# Designing a nanobody against ribosomal protein uS15

The target is bacterial small ribosomal subunit protein uS15: MSITAERKQALIKEYATKEGDTGSPEVQVAVLSERIANLTEHFKGHKNDNHSRRGLLKLVSQRRRLLDYVKGVDHARYQALITRLGLRR

The starting nanobody, numbered sequentially like the target: EVQLVESGGGLVQPGGSLRLSCVGSGRFFSHSVTGWYRQAPGQEPEFLARIYLDGDTDYADSVKGRFTISRDLAKSTVYLQMDYLKPEDTAVYYCNAVRTFRGKEAWGQGTQVTVSS

Co-folded model of the target and the binder:
Amino acid sequence: MSITAERKQALIKEYATKEGDTGSPEVQVAVLSERIANLTEHFKGHKNDNHSRRGLLKLVSQRRRLLDYVKGVDHARYQALITRLGLRR
Amino acid sequence: EVQLVESGGGLVQPGGSLRLSCVGSGRFFSHSVTGWYRQAPGQEPEFLARIYLDGDTDYADSVKGRFTISRDLAKSTVYLQMDYLKPEDTAVYYCNAVRTFRGKEAWGQGTQVTVSS
């Protein structure tokens, strides 16, 4: 399940690191986190959808790689981001 | 197309150990970053461990000190040794591998681990 254009724009505005930022790791992780939450809820009603499960696992893997990138370049950004999103270290 | 197969799951008592295996084909793992994830019912999937091309490893805080990732490139196999298992470790465990220059991911079908007395 995807997110609406309005919701995506709200996430971009909230997580932008500077004016005009639509693609930073912060924005990308926020958008991925919303998609992950939506798909996780989807599974509560669609237990045997193997295609959606593969999609969910890919999103989680993508988010972890972005978080590891941020951690490697700026640990303080990483800490702030995981705290804002309620993610584990 | 690469296919991954997890095995080694099962029912175990709290405090017990299991070793999961993830078998791939060919020399896939020698050019892939490989890792383990798990998903408990109703929860988001969770990263557990990763092993890089140079053999370096990374662990989620929740399993650090209890879980160990390793690999045998000659057997195209990645392992997850799980010690001191707790009921909260109950989940379906998945391995993945991501090729370093193409970003292509491979996933297994999962293996169930149940920790219960």

All structures and binding effects here are computed predictions, not measurements.

## Candidate 1

Q: Is predicted binding enhanced by R50V+Y52P+D58L+N96G?

A: No, it is greatly diminished, and the starting design remains the running best. The mutations remove binder R50's salt bridge to target D68 and binder N96's hydrogen bond to target S61. Those losses may matter, but no reliable pose emerges to show it.

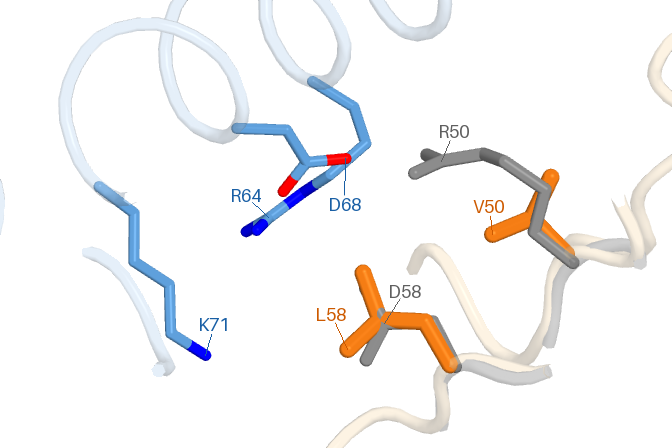
R50V and D58L overlaid on the earlier pose near target R64, D68 and K71, with old side chains gray, new ones orange and target residues blue. Here and below, any dashes link polar atoms that lie close in one sampled model; the discussion ignores those that don't recur across predictions.

## Candidate 2

Q: Does R50Q+V98E raise, lower or preserve predicted binding?

A: It raises it, and this becomes the running best. In CDR2, Q50 replaces the salt bridge to target D68 with a hydrogen bond. In CDR3, V98 only grazed the target, whereas E98 packs against target R65 and pairs with its charge. That added contact plausibly helps, though neither mutation is tested alone.

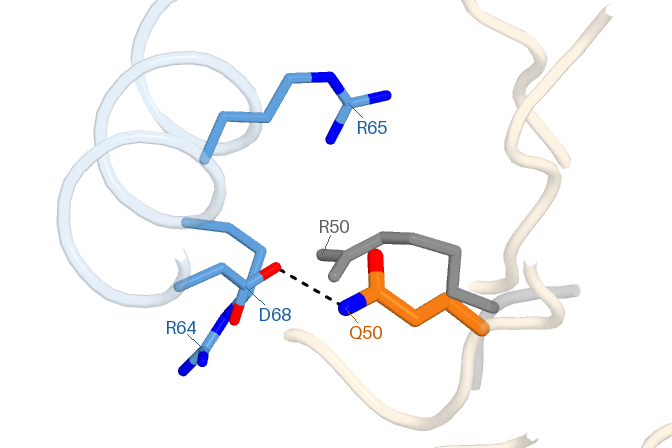
R50Q beside target R64, R65 and D68.

## Candidate 3

Q: Could you check whether V33I+D58E+N96I+E98Q gives the target a stronger predicted partner?

A: No, a far weaker one. Binder E58 gains a salt bridge to target R64 but stays near the like-charged D68. Binder Q98 trades packing and charge pairing with target R65 for a hydrogen bond to S61, and binder Q50 loses its bond to D68. The losses seem to outweigh the gains.

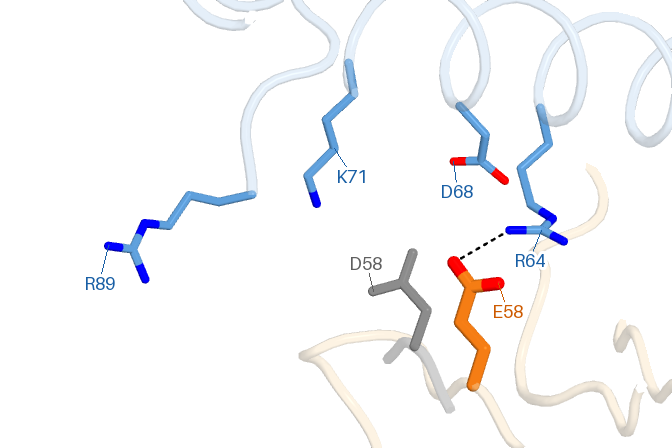
D58E with target R64, D68, K71 and R89.

## Candidate 4

Q: Is modelled binding enhanced by Q50K+N96K+E98F+E105Y?

A: No, it is sharply diminished, with no dependable pose. CDR3 loses acidic side chains and gains a lysine, which may suit the target's basic K58 and R65 poorly. No single mutation can be blamed.

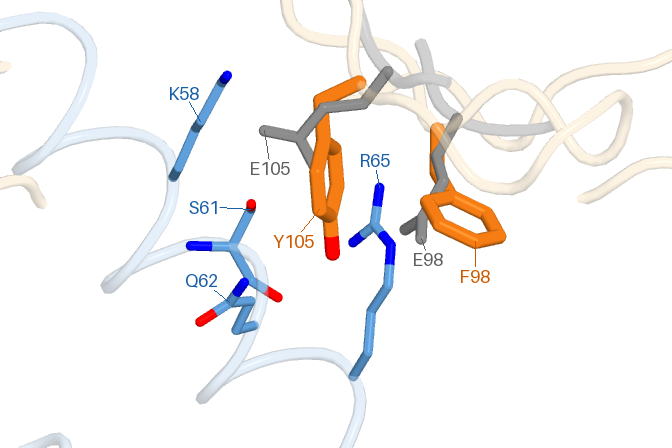
E98F and E105Y overlaid on the earlier pose near target K58, S61, Q62 and R65.

## Candidate 5

Q: Does Q50R+L53V+E98K+R99Y raise, lower or preserve computed binding?

A: It lowers it greatly, and the complex cannot be modelled with confidence. Binder L53 and R99 had no stable contacts to lose. E98K puts a positive charge where glutamate paired with target R65, so repulsion is a plausible cause.

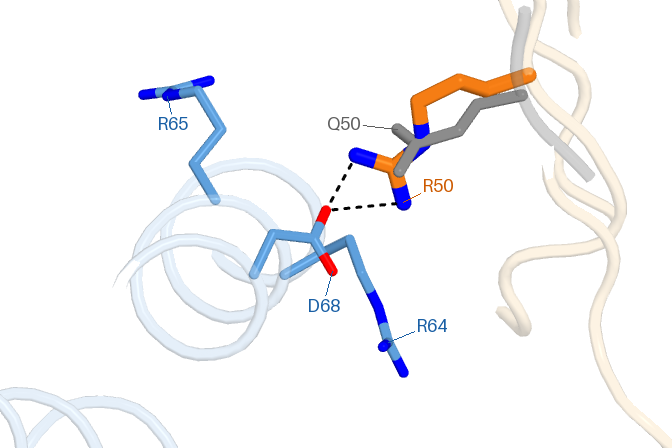
Q50R near target R64, R65 and D68.

## Candidate 6

Q: Is Y52W+N96L expected to give the target a stronger partner?

A: No, a weaker one. Binder W52 packs against target D68, which tyrosine only brushed, and L96 hardly reaches target S61. Binder E105 and W107 lose their contacts with S61, although E98 gains a hydrogen bond there and E105 pairs with target K58. This rearrangement may cost more than the new packing returns.

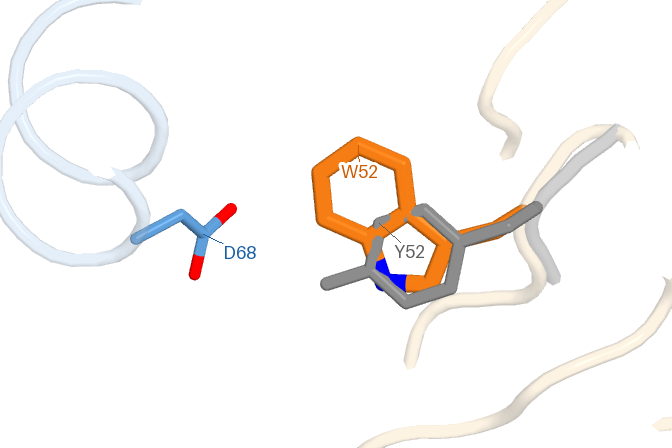
Y52W beside target D68.

## Candidate 7

Q: Is predicted binding enhanced by V33A+E98F?

A: No, it is essentially unaltered, so candidate 2 stays. Binder F98 cannot form a salt bridge but still packs against target R65, while A33 gives up only a marginal contact. Binder D58 gains a salt bridge to target R64 as Q50 loses its bond to D68. The charge at position 98 appears dispensable.

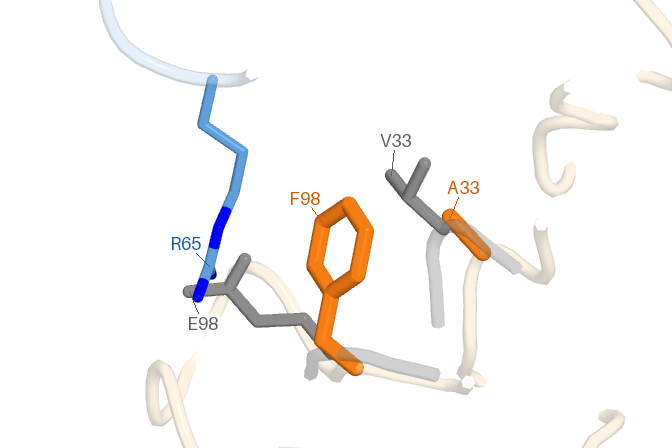
E98F and V33A near target R65.

## Candidate 8

Q: Does Y52R+D58S+Y59W+E98I raise, lower or preserve modelled binding?

A: It roughly preserves it, and nothing is carried forward. Binder R52, S58 and W59 make no lasting target contact. I98 packs against target R65, suggesting that a nonaromatic hydrophobic side chain can also lie along the arginine.

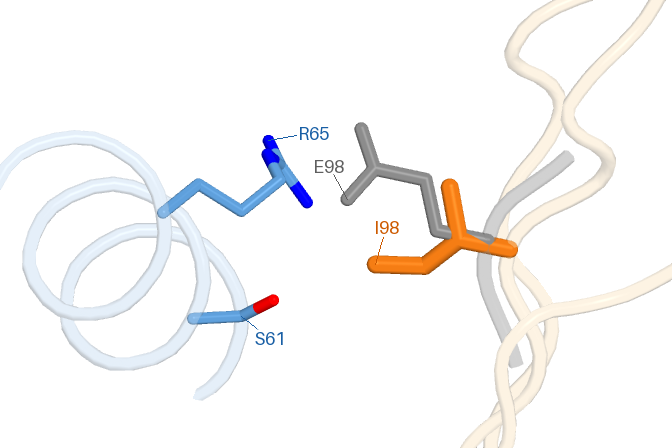
E98I with target S61 and R65.

## Candidate 9

Q: Could you check whether D58T+E105L makes a stronger predicted partner?

A: No, a much weaker one, without a trustworthy pose. Leucine cannot make binder E105's hydrogen bond to target S61. Since binder D58 was replaced without net cost in candidate 8, E105L is the likelier cause, though threonine at 58 is not cleared.

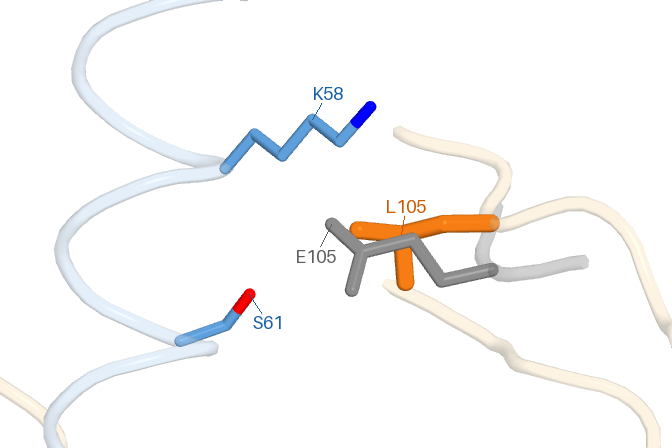
E105L near target K58 and S61.

## Candidate 10

Q: Is computed binding enhanced by E98Y+E105Q?

A: No, it is diminished. Binder Y98 packs against target R65, and F101 now rests on R65 and L66. Binder Q105 keeps the hydrogen bond to target S61, adds one to the K58 backbone, and packs against K58 and R65. These richer contacts do not explain the drop, but losing both negative charges beside a basic helix might.

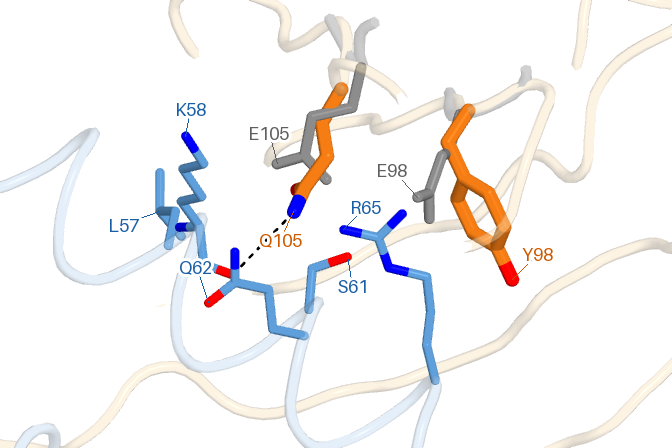
E105Q and E98Y with target L57, K58, S61, Q62 and R65.

## Candidate 11

Q: Does Y59L+E98F raise, lower or preserve predicted binding?

A: It preserves it, leaving candidate 2 in place. Binder F98 again packs against target R65, and L59 just grazes target R89. New hydrogen bonds, from binder N96 to target S61 and from the T100 and F101 backbone to R65, may offset the lost salt bridge.

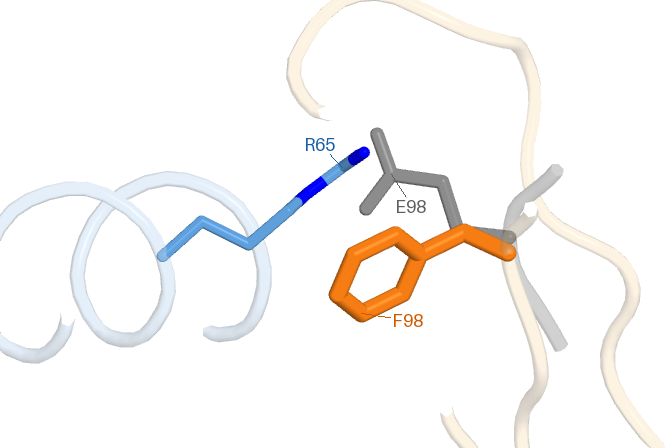
E98F beside target R65.

## Candidate 12

Q: Is Y52P+Y59F expected to give the target a stronger partner?

A: Yes, a stronger one, and it becomes the running best. Neither new CDR2 residue holds a target contact. Binder D58 gains a salt bridge to target R64, while binder D61 stops packing against target R89. The benefit may be indirect, through loop shape, but the contacts do not settle this.

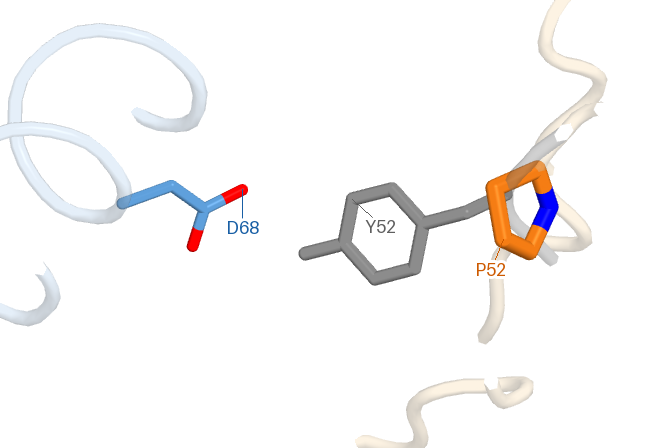
Y52P near target D68.

## Candidate 13

Q: Is modelled binding enhanced by Q50T+E98Q?

A: No, it is diminished. Binder Q50 now only skims target R64 and D68, and the shorter threonine loses touch altogether. Binder Q98 still packs against target R65, with a hydrogen bond replacing the salt bridge. Binder D58 also loses its pairing with R64, so weakened charge interactions may contribute.

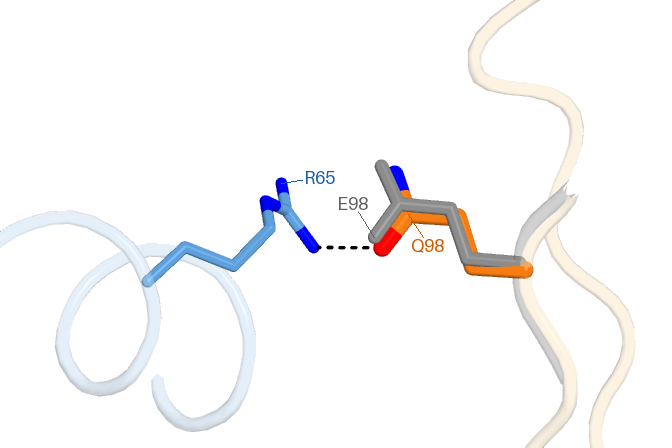
E98Q beside target R65.

## Candidate 14

Q: Does D58T+N96H+E98W+E105S raise, lower or preserve computed binding?

A: It lowers it greatly. Binder T58 loses the salt bridges to target R64 and R89, and S105 loses the bonds to target S61 and R65. Binder W98 packs against R65 without pairing with its charge. Even the framework loosens, with E44 parting from target R63 and W107 from target R54. Removing so much negative charge probably hurts.

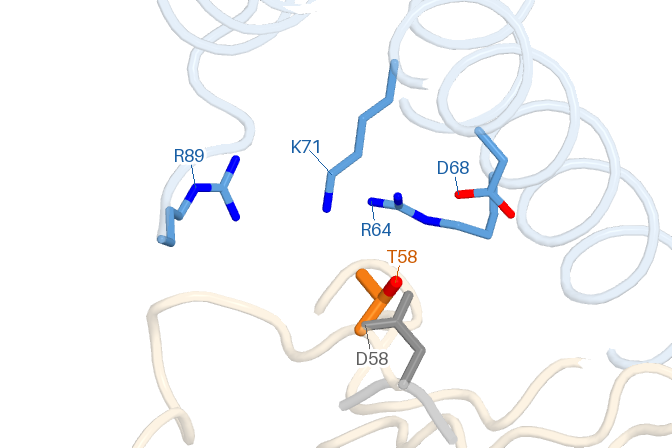
D58T with target R64, D68, K71 and R89.

## Candidate 15

Q: Could you check whether F28I+H31R+Q50K+E98W makes a stronger predicted partner?

A: Yes, a stronger one, and it is the new running best. Binder K50 forms a salt bridge to target D68, and W98 packs against target R65. The CDR1 mutations make no stable contact. Binder D58 switches from target R64 to K71, N96 bonds to target S61, and D61 regains target R89. Credit cannot be divided, but K50 and W98 each appeared in much poorer candidates that also replaced N96 and E105, so context seems to matter.

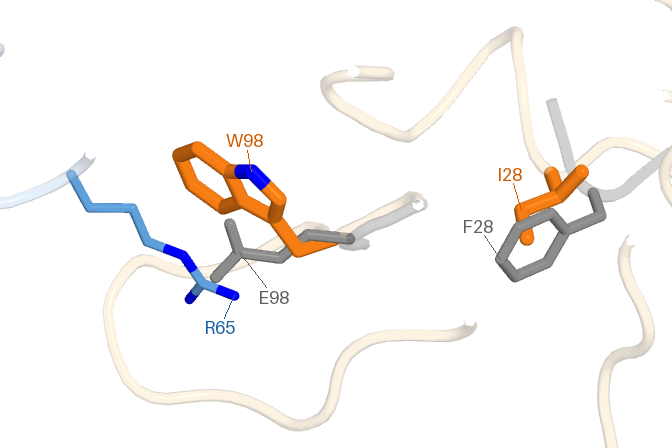
E98W and F28I, with target R65.

## Candidate 16

Q: Is predicted binding enhanced by K50R+F59Y+W98L+G103D?

A: No, it is diminished. Binder R50 keeps the salt bridge to target D68, L98 packs against target R65, and D103 adds a salt bridge to R65. However, binder F101 loses its packing and backbone bond with R65, and N96 lets go of target S61. The new charge pair may come at the expense of CDR3's fit.

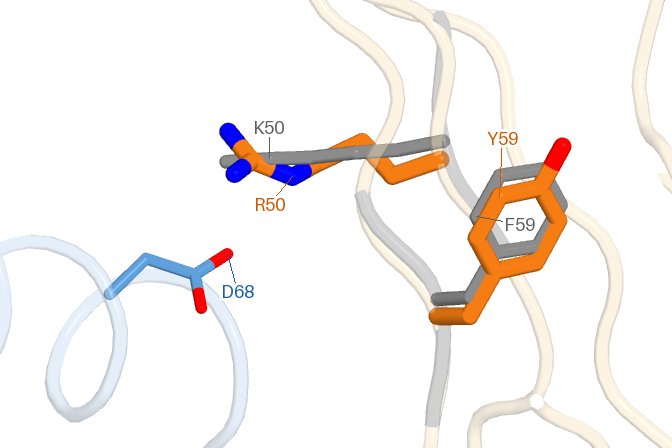
K50R and F59Y near target D68.

## What does this target want from a binder?

Candidate 15 is the best overall, carrying F28I+H31R+R50K+Y52P+Y59F+V98W relative to the start. Its predicted binding is far better than the starting design's, with a moderately confident interface.

Its sequence is: EVQLVESGGGLVQPGGSLRLSCVGSGRIFSRSVTGWYRQAPGQEPEFLAKIPLDGDTDFADSVKGRFTISRDLAKSTVYLQMDYLKPEDTAVYYCNAWRTFRGKEAWGQGTQVTVSS

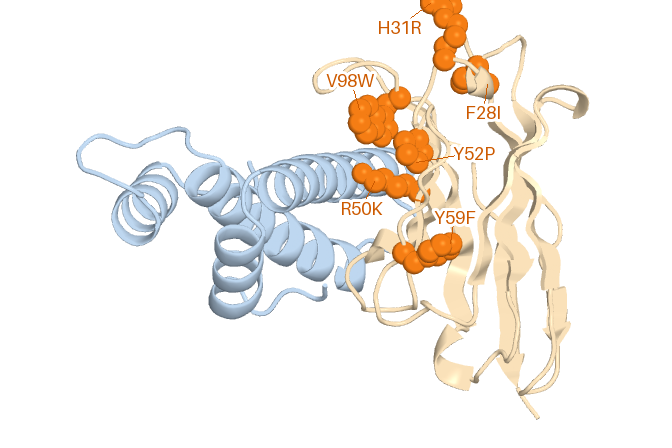
The final complex, with the target pale blue, the binder pale orange and side chains that differ from the start as orange spheres.

The predictions favor a binder that covers the target's helical face and complements its many positive charges. The framework does much of this work, though it was never varied. Binder Y37, P45, F47, Y94 and W107 pack along the target from R53 to R64, including the hydrophobic L56, L57 and V60. Acidic binder E44, E46 and D61 pair with target R63, R88 and R89.

In CDR3, the predictions favor keeping N96 and E105, which hydrogen-bond to target S61, with E105 also pairing with R65. Every candidate replacing either fared worse, though always alongside other mutations. Position 98 suits a side chain that packs against R65, such as glutamate, phenylalanine, isoleucine or the final tryptophan, with F101 alongside.

In CDR2, the best model has lysine at 50 facing target D68, aspartate at 58 reaching target K71, and P52 and F59 making no steady contact.

The predictions argue against stripping several acidic residues at once or placing lysine at 96 or 98. They also warn against counting on an extra salt bridge when it comes with the loss of existing contacts around target S61 and R65.